# Tuning a minibinder against an HxlR-type helix-turn-helix protein

The surface this binder covers has two parts: a helical face, and a pair of strands joined by a lysine-rich loop. It belongs to an HxlR-type helix-turn-helix domain-containing protein from an unclassified Candidatus Micrarchaeota organism.

Target sequence: MLGNNKWRLLQEISRLYVPDILEALQNKPMRFTDLKKICKSQKTLTQRLHSLEDCGMVTTEVHKEKKQKVTVLYTLTQKGKSAIEIAQNVTKLS

Starting binder, 91 residues: MKEETIEKFEKYMKKEGLESNYDNQEIRDIVADGFLFFKEELKKRGYSEEEIIELFIDFSKTKPLESVEDFKKHFSKESLRKLIRKIDKLN

In silico complex, binder last:
């Protein structure tokens, strides 16, 4: 119930580290360890990423980097791309 | 089964700062069983032990894991088979 109001997406985007995480993912899919440079607490980062996946802004995918390594990457969904673009436009109003 | 393999996995988990989550023996057993199942499946597919460990650790980070029930669900054979299916699709 918490977060099921019409403002849920805005509230999620406003959480500490989330705008920076979404901007990083806007550039390219990233590993958890890459995102730790933005949010250094593993527990917090896991919670943020899971919440973003739960609300449909981020998804986890497996990706093959060169023939030697399969990794888990976090990527923006189309909803996530739209959400961060809107948030960035809001910052232009200041 | 392989004590050496489990020791290597646990060393990686400690290095990643996940040690405190495994202070409970029941949780350690759940995670070890899940890892061994995952390792057996991915070895058949040609993945190295190091790749398997890293991928399993990455998977462990995708959900907040607090209770025994969280670990049971996340590292169940059902959940691990879903991950393996995603990996299989990379070919």
């Amino acid at each position: 119930m918490l977060g099921n109001n019409k403002w849920r997406l805005l509230q999620e985007i406003s959480r500490l580290y989330v705008p920076d995480i979404l901007e990083a993912l806007q550039n390219k899919p990233m590993r958890f360890t890459d995102l730790k440079k933005i949010c250094k607490s593993q527990k917090t980062l896991t919670q943020r990423l899971h919440s973003l996946e739960d609300c449909g802004m981020v998804t986890t995918e497996v990706h093959k980097e060169k023939k030697q390594k399969v990794t888990v990457l976090y990527t923006l969904t189309q909803k996530g791309k739209s959400a961060i673009e809107i948030a960035q436009n809001v910052t232009k109003l200041s | 089964m392989k004590e050496e393999t489990i020791e290597k996995f646990e060393k990686y988990m400690k290095k990643e700062g996940l040690e405190s989550n495994y202070d409970n023996q029941e949780i350690r057993d759940i995670v070890a069983d899940g890892f061994l199942f995952f390792k057996e499946e991915l070895k058949k597919r040609g993945y190295s032990e190091e790749e398997i460990i890293e991928l399993f650790i990455d998977f462990s980070k995708t959900k907040p894991l607090e209770s025994v029930e969280d670990f049971k669900k996340h590292f169940s054979k059902e959940s691990l088979r879903k991950l393996i299916r995603k990996i299989d699709k990379l070919n």

All structures here are computed, and each mutation's effect is inferred from those predictions rather than measured. Every design is built on, and compared with, the best one so far, which I call the template.

## 1. Lys61Phe

Binder Lys61, in helix 3, lies against target Phe32 and makes a backbone hydrogen bond with target Thr46. The short version for Lys61Phe: likely better binding.

The ring rests on target Phe32 and Gln42, and the backbone bond involves target Tyr74 instead. Binder Leu18 also settles against target Phe32 and Thr33, and binder Gly17 gains a backbone hydrogen bond with target Lys36, though binder Pro64 leaves target Gln47. An aromatic ring probably covers Phe32 better than a flexible, charged chain. This becomes the template.

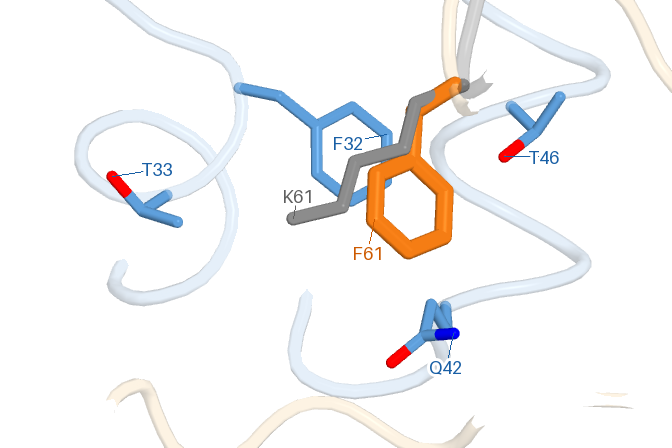
Lys61Phe beside target Phe32, Thr33, Gln42 and Thr46, with the old side chain gray, the new one orange and target residues blue. Throughout, dashed lines are the polar contacts of just the one model drawn; only those that persist from model to model count as bonds in the text.

## 2. Lys63Glu

Binder Lys63, in the loop after helix 3, leans on target His50. With Lys63Glu in place, predicted binding stays about level.

Glutamate hydrogen-bonds to the same histidine. One modest contact seems to replace another, with no clear preference for either charge. The template keeps lysine.

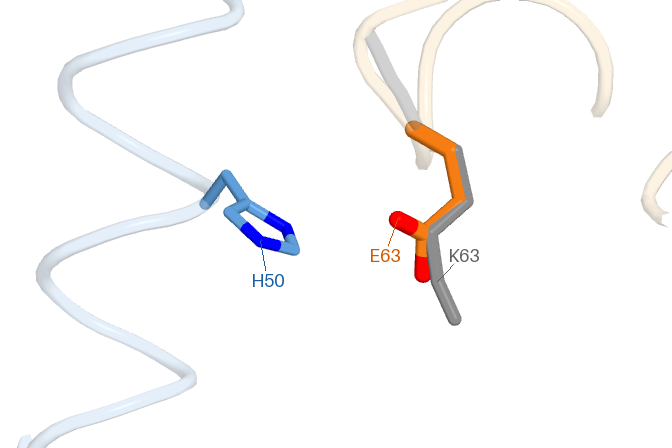
Lys63Glu next to target His50.

## 3. Glu51Tyr

Binder Glu51, in helix 3, only grazes Gln68 and Lys69 in the target's loop. The verdict on Glu51Tyr is improved predicted binding.

Tyrosine lies along target Lys66 and Lys69 and hydrogen-bonds to Lys66. Binder Arg45 gains a backbone hydrogen bond with target Gln68, binder Tyr47 meets that same glutamine, and binder Ile87 reaches target Val70. The benefit plausibly comes from engaging a loop that glutamate hardly reached. Tyr51 joins the template.

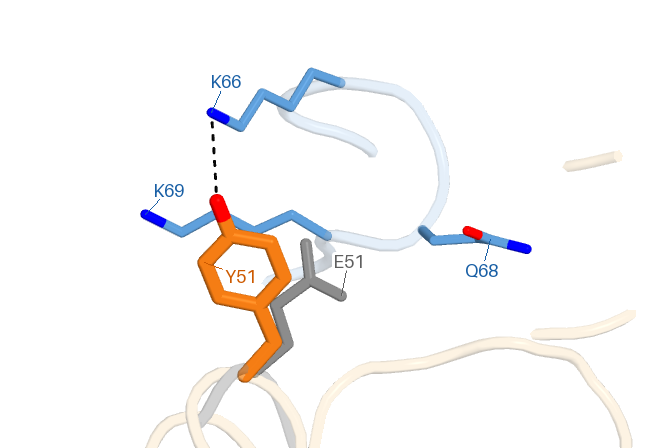
Glu51Tyr with target Lys66, Gln68 and Lys69.

## 4. Phe9Leu/Glu16Gln/Phe59Tyr

In binder helix 1, Phe9 has no lasting target contact and Glu16 brushes target Arg31 and Thr33. Binder Phe59, in helix 3, just reaches target Val72. With Phe9Leu/Glu16Gln/Phe59Tyr applied, binding is predicted to be enhanced.

Neither Leu9 nor Gln16 holds on to the target, and Tyr59 stays marginal at Val72, so the contacts don't explain the gain. The binder's own packing may have changed, but no single mutation can be credited. All three go into the template.

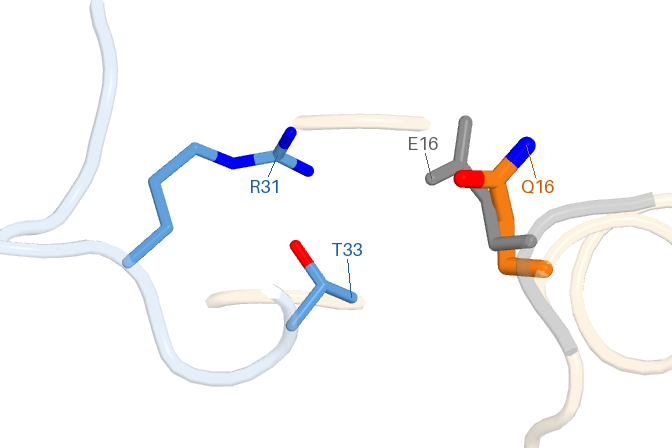
Glu16Gln near target Arg31 and Thr33.

## 5. Phe38Leu

Binder Phe38, in helix 2, makes no consistent contact with the target. Swap in Phe38Leu and the design is expected to bind much like the template.

Leucine stays off the interface too. Elsewhere, binder Tyr47 picks up target Lys69 while binder Leu90 loses target Val70. A smaller hydrophobic residue appears tolerable here, but it is not adopted.

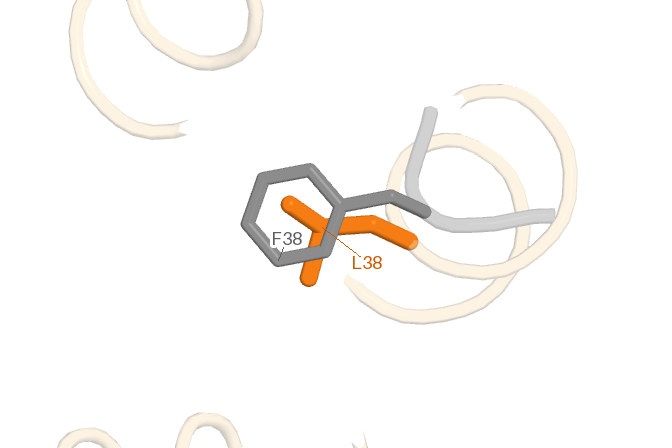
Phe38Leu, with no target residue near enough to draw.

## 6. Phe61Asp

Binder Phe61 rests on target Phe32 and Gln42, with a backbone hydrogen bond to target Tyr74. The short version for Phe61Asp: likely much worse binding.

Aspartate still touches Phe32 and hydrogen-bonds to Gln42, but the Tyr74 bond goes, and binder Tyr51 lets go of target Lys66. A short carboxylate offers little nonpolar surface and is costly to shield from water, which probably makes it a poor neighbor for Phe32. Phe61 stays.

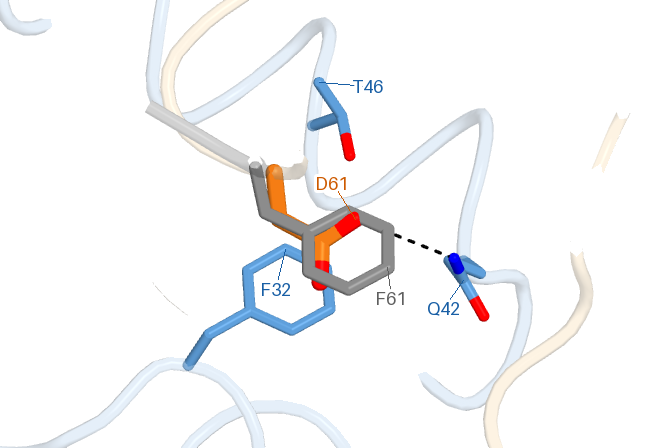
Phe61Asp among target Phe32, Gln42 and Thr46.

## 7. Gly17Gln/Pro64Thr/Asn91Tyr

These are all binder loop positions. Gly17 has a backbone hydrogen bond with target Lys36, Pro64 sits against target Thr46 and His50, and the terminal Asn91 hydrogen-bonds to target Lys64. With Gly17Gln/Pro64Thr/Asn91Tyr in place, predicted binding falls sharply.

Gln17 keeps the backbone bond. Thr64 hydrogen-bonds to His50 but leaves Thr46, and Tyr91 lies against Lys64 without the hydrogen bond. Glycine and proline both shape loops, so replacing them may be costly, though the three effects can't be separated. The template is unchanged.

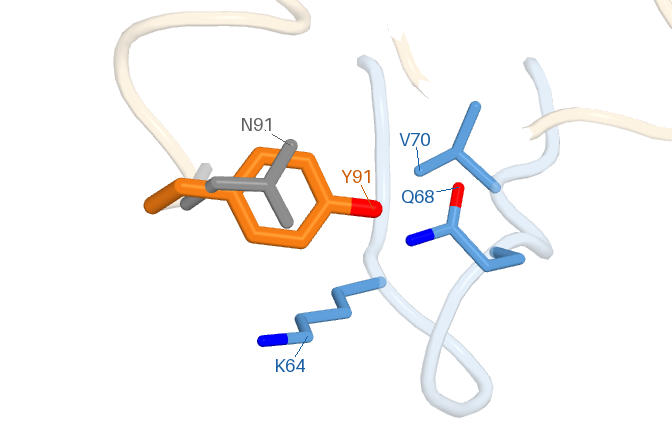
Asn91Tyr with target Lys64, Gln68 and Val70.

## 8. Gln25Glu

Binder Gln25, in helix 2, sits clear of the target. The verdict on Gln25Glu is essentially unchanged predicted binding.

Glutamate finds no partner on the target either, so the added charge is probably too remote to matter. The template retains Gln25.

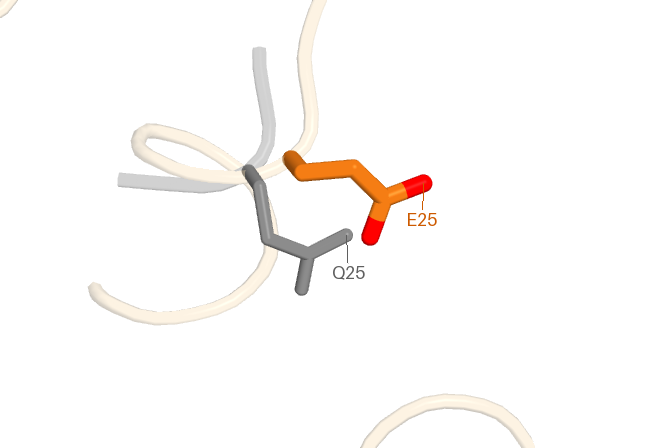
Gln25Glu, with no target residue in drawing range.

## 9. Leu18Val/Glu19Gln/Phe61Tyr

In the loop after binder helix 1, Leu18 touches target Phe32, Thr33 and Lys36, and Glu19 has a backbone hydrogen bond with target Gln42. Binder Phe61 contacts target Phe32, Gln42 and Tyr74. With Leu18Val/Glu19Gln/Phe61Tyr applied, binding is presumably reduced.

The shorter Val18 touches Lys36 and Gln42 but gives up Phe32 and Thr33. Gln19 preserves the backbone bond, and Tyr61 keeps Phe32 and Tyr74 while losing Gln42. Thinner coverage of Phe32 is one possible cause. None of these is kept.

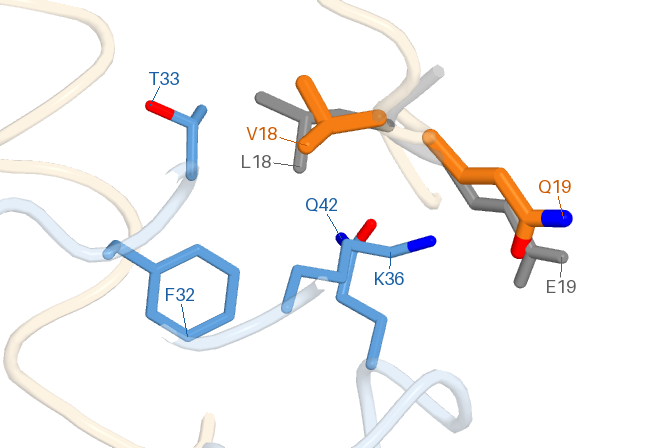
Leu18Val/Glu19Gln beside target Phe32, Thr33, Lys36 and Gln42.

## 10. Glu54Ala

Binder Glu54, in helix 3, forms a salt bridge with target Lys69 in the starting design but only skims it in the template. Swap in Glu54Ala and the model gives a much weaker binder.

Alanine has no stable target contact, and binder Tyr47 comes off target Val70. That is a large penalty for such a faint contact. Perhaps the negative charge attracts the lysine-rich loop even without a fixed salt bridge. Glu54 stays.

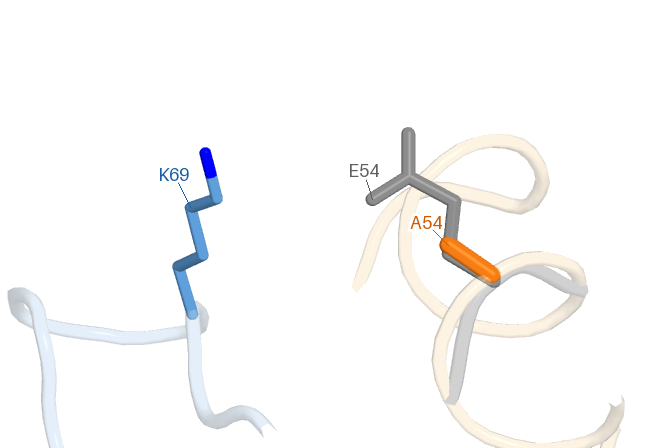
Glu54Ala opposite target Lys69.

## 11. Glu19Gln/Pro64Glu/Leu83Phe

Binder Glu19 has its backbone bond with target Gln42, and binder Pro64 rests on target Thr46 and His50. Leu83, in binder helix 5, is just within reach of target Val62. The short version for Glu19Gln/Pro64Glu/Leu83Phe: likely worse binding.

Gln19 keeps its bond, Glu64 adds target Gln47 to proline's contacts, and Phe83 presses against target Val62 and Val72. However, binder Tyr47 loses target Val70 and binder Leu55 loses target Thr71. The bulkier ring or the looser loop may shift the binder on the strands, so new contacts need not mean a better fit. The template stands.

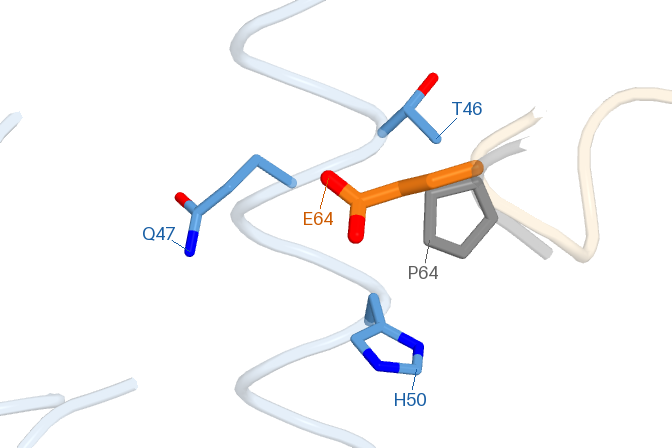
Pro64Glu with target Thr46, Gln47 and His50.

## 12. Gly17Glu/Tyr47Gln/Phe61Val

Binder Gly17 has its backbone bond with target Lys36, and Tyr47, in a binder loop, lies against target Gln68 and Val70. Binder Phe61 meets target Phe32, Gln42 and Tyr74. With Gly17Glu/Tyr47Gln/Phe61Val in place, predicted binding drops steeply.

The model cannot place this binder reliably, so there are no new contacts to interpret. Removing aromatic rings from both parts of the interface could explain that, and losing the glycine may contribute. The design is set aside.

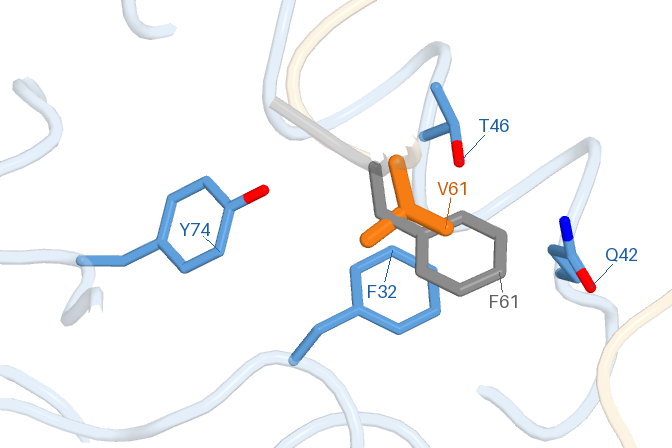
Phe61Val with target Phe32, Gln42, Thr46 and Tyr74.

## 13. Leu18Met/Glu19Pro/Phe61Tyr

Binder Leu18 covers target Phe32, Thr33 and Lys36, binder Glu19 has its backbone bond with target Gln42, and binder Phe61 contacts target Phe32, Gln42 and Tyr74. The verdict on Leu18Met/Glu19Pro/Phe61Tyr is reduced predicted binding.

Met18 retains leucine's contacts and adds Gln42. Pro19, which has no backbone NH, loses the hydrogen bond, and Tyr61 holds only Phe32. Tyr61 also appears in design 9, which makes it a suspect, but it is never tested alone. Nothing is carried forward.

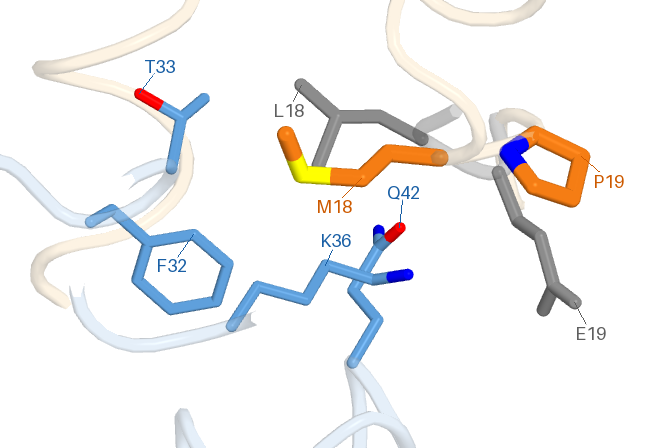
Leu18Met/Glu19Pro near target Phe32, Thr33, Lys36 and Gln42.

## 14. Phe37Trp/Tyr51Asn/Asn91Gln

Phe37, in binder helix 2, has no regular target contact. Binder Tyr51 engages target Lys66 and Lys69, and binder Asn91 hydrogen-bonds to target Lys64. With Phe37Trp/Tyr51Asn/Asn91Gln applied, binding is presumably maintained.

Trp37 remains off the interface and Gln91 only brushes Lys64. Asn51 leaves Lys66 but touches Lys69 and hydrogen-bonds to the backbone of target Val70. Binder Arg45 loses its bond with target Gln68, and binder Leu90 slips off Val70. Asparagine's alternative grip may offset these losses. The template stays as it is.

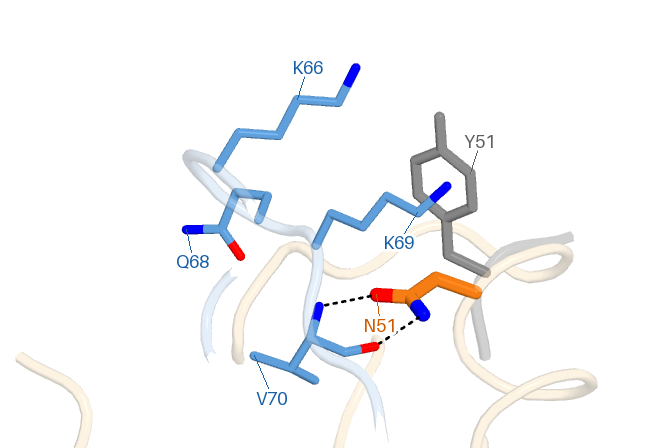
Tyr51Asn with target Lys66, Gln68, Lys69 and Val70.

## 15. Phe61Leu/Leu90Arg/Asn91His

Binder Phe61 contacts target Phe32, Gln42 and Tyr74. Leu90, in binder helix 5, nestles against target Val62, His63, Lys64 and Val70, while binder Asn91 hydrogen-bonds to that lysine. Swap in Phe61Leu/Leu90Arg/Asn91His and the result is predicted to be a far weaker binder.

Leu61 keeps Phe32 and Gln42 but not the Tyr74 bond. Arg90 holds only Val62, touching it and hydrogen-bonding to its backbone, and His91 hardly reaches Lys64. Binder Tyr51 also stops lying against target Lys66. A positive charge among valines and near lysines looks unfavorable, though the other mutations may share the blame. All three are dropped.

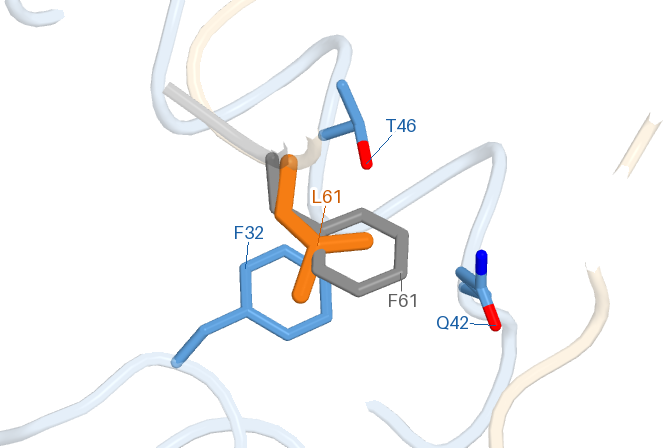
Phe61Leu beside target Phe32, Gln42 and Thr46.

## 16. Leu55Gln

Binder Leu55, in helix 3, sits against target Val70 and Thr71. The short version for Leu55Gln: likely far worse binding.

No trustworthy model of the complex emerges. Glutamine is close to leucine in size, so the probable trouble is a polar amide on a largely nonpolar stretch of strand. Leu55 remains in the template.

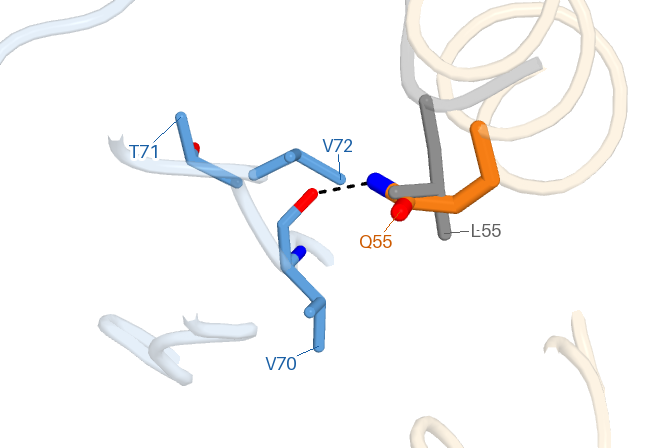
Leu55Gln with target Val70, Thr71 and Val72.

## 17. Tyr51Asp

Binder Tyr51 lies along target Lys66 and Lys69, hydrogen-bonding to the former. With Tyr51Asp in place, computed binding stays roughly level.

Aspartate trades those contacts for a salt bridge with Lys69. Position 51 therefore seems to need a hold on this loop more than it needs a ring, although the original glutamate, despite its charge, scarcely makes one. Tyr51 is retained.

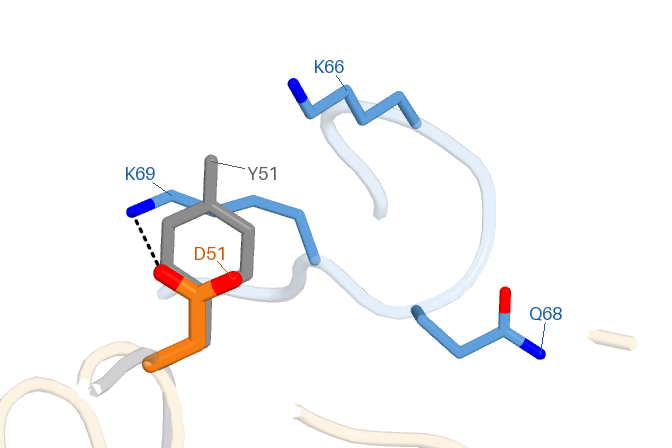
Tyr51Asp with target Lys66, Gln68 and Lys69.

## The best design and what the target wants

The best overall is design 4, carrying Phe9Leu/Glu16Gln/Glu51Tyr/Phe59Tyr/Lys61Phe. It is predicted to bind far better than the starting binder, with a confidently modelled interface.

Final sequence: MKEETIEKLEKYMKKQGLESNYDNQEIRDIVADGFLFFKEELKKRGYSEEYIIELFIDYSFTKPLESVEDFKKHFSKESLRKLIRKIDKLN

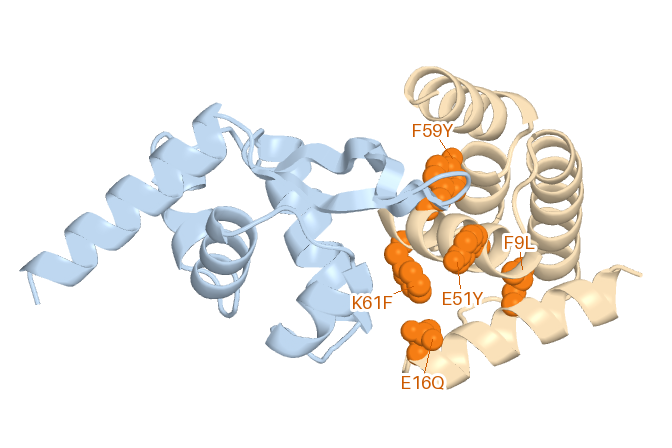
The final complex, with the target pale blue, the binder pale orange and side chains that differ from the start as orange spheres.

On the helical face, the predictions favor nonpolar cover for target Phe32. Phenylalanine at binder position 61 beats lysine and, by a wide margin, aspartate, and it is flanked by Leu18. The best design also keeps binder Gly17 and Glu19, whose backbones bond with target Lys36 and Gln42, and Pro64 against target Thr46 and His50. Replacing these loop residues fares worse, though only in combinations. Binder Tyr12 and Asp58 add a hydrogen bond and a salt bridge with target Arg31, neither tested by mutation.

On the strands, the predictions favor hydrophobic side chains around target Val62 and Val70. Leu55 has the clearest support, with binder Tyr47, Ile87 and Leu90 completing the patch. Facing the lysine-rich loop, they favor keeping Glu54 and giving position 51 a side chain that engages target Lys69. Tyrosine and aspartate do about equally well there, and asparagine may too.

The clearest things to avoid are a carboxylate at binder position 61, a polar amide at 55 and trimming Glu54 to alanine. The single mutations tried at binder positions 25, 38 and 63 make little predicted difference.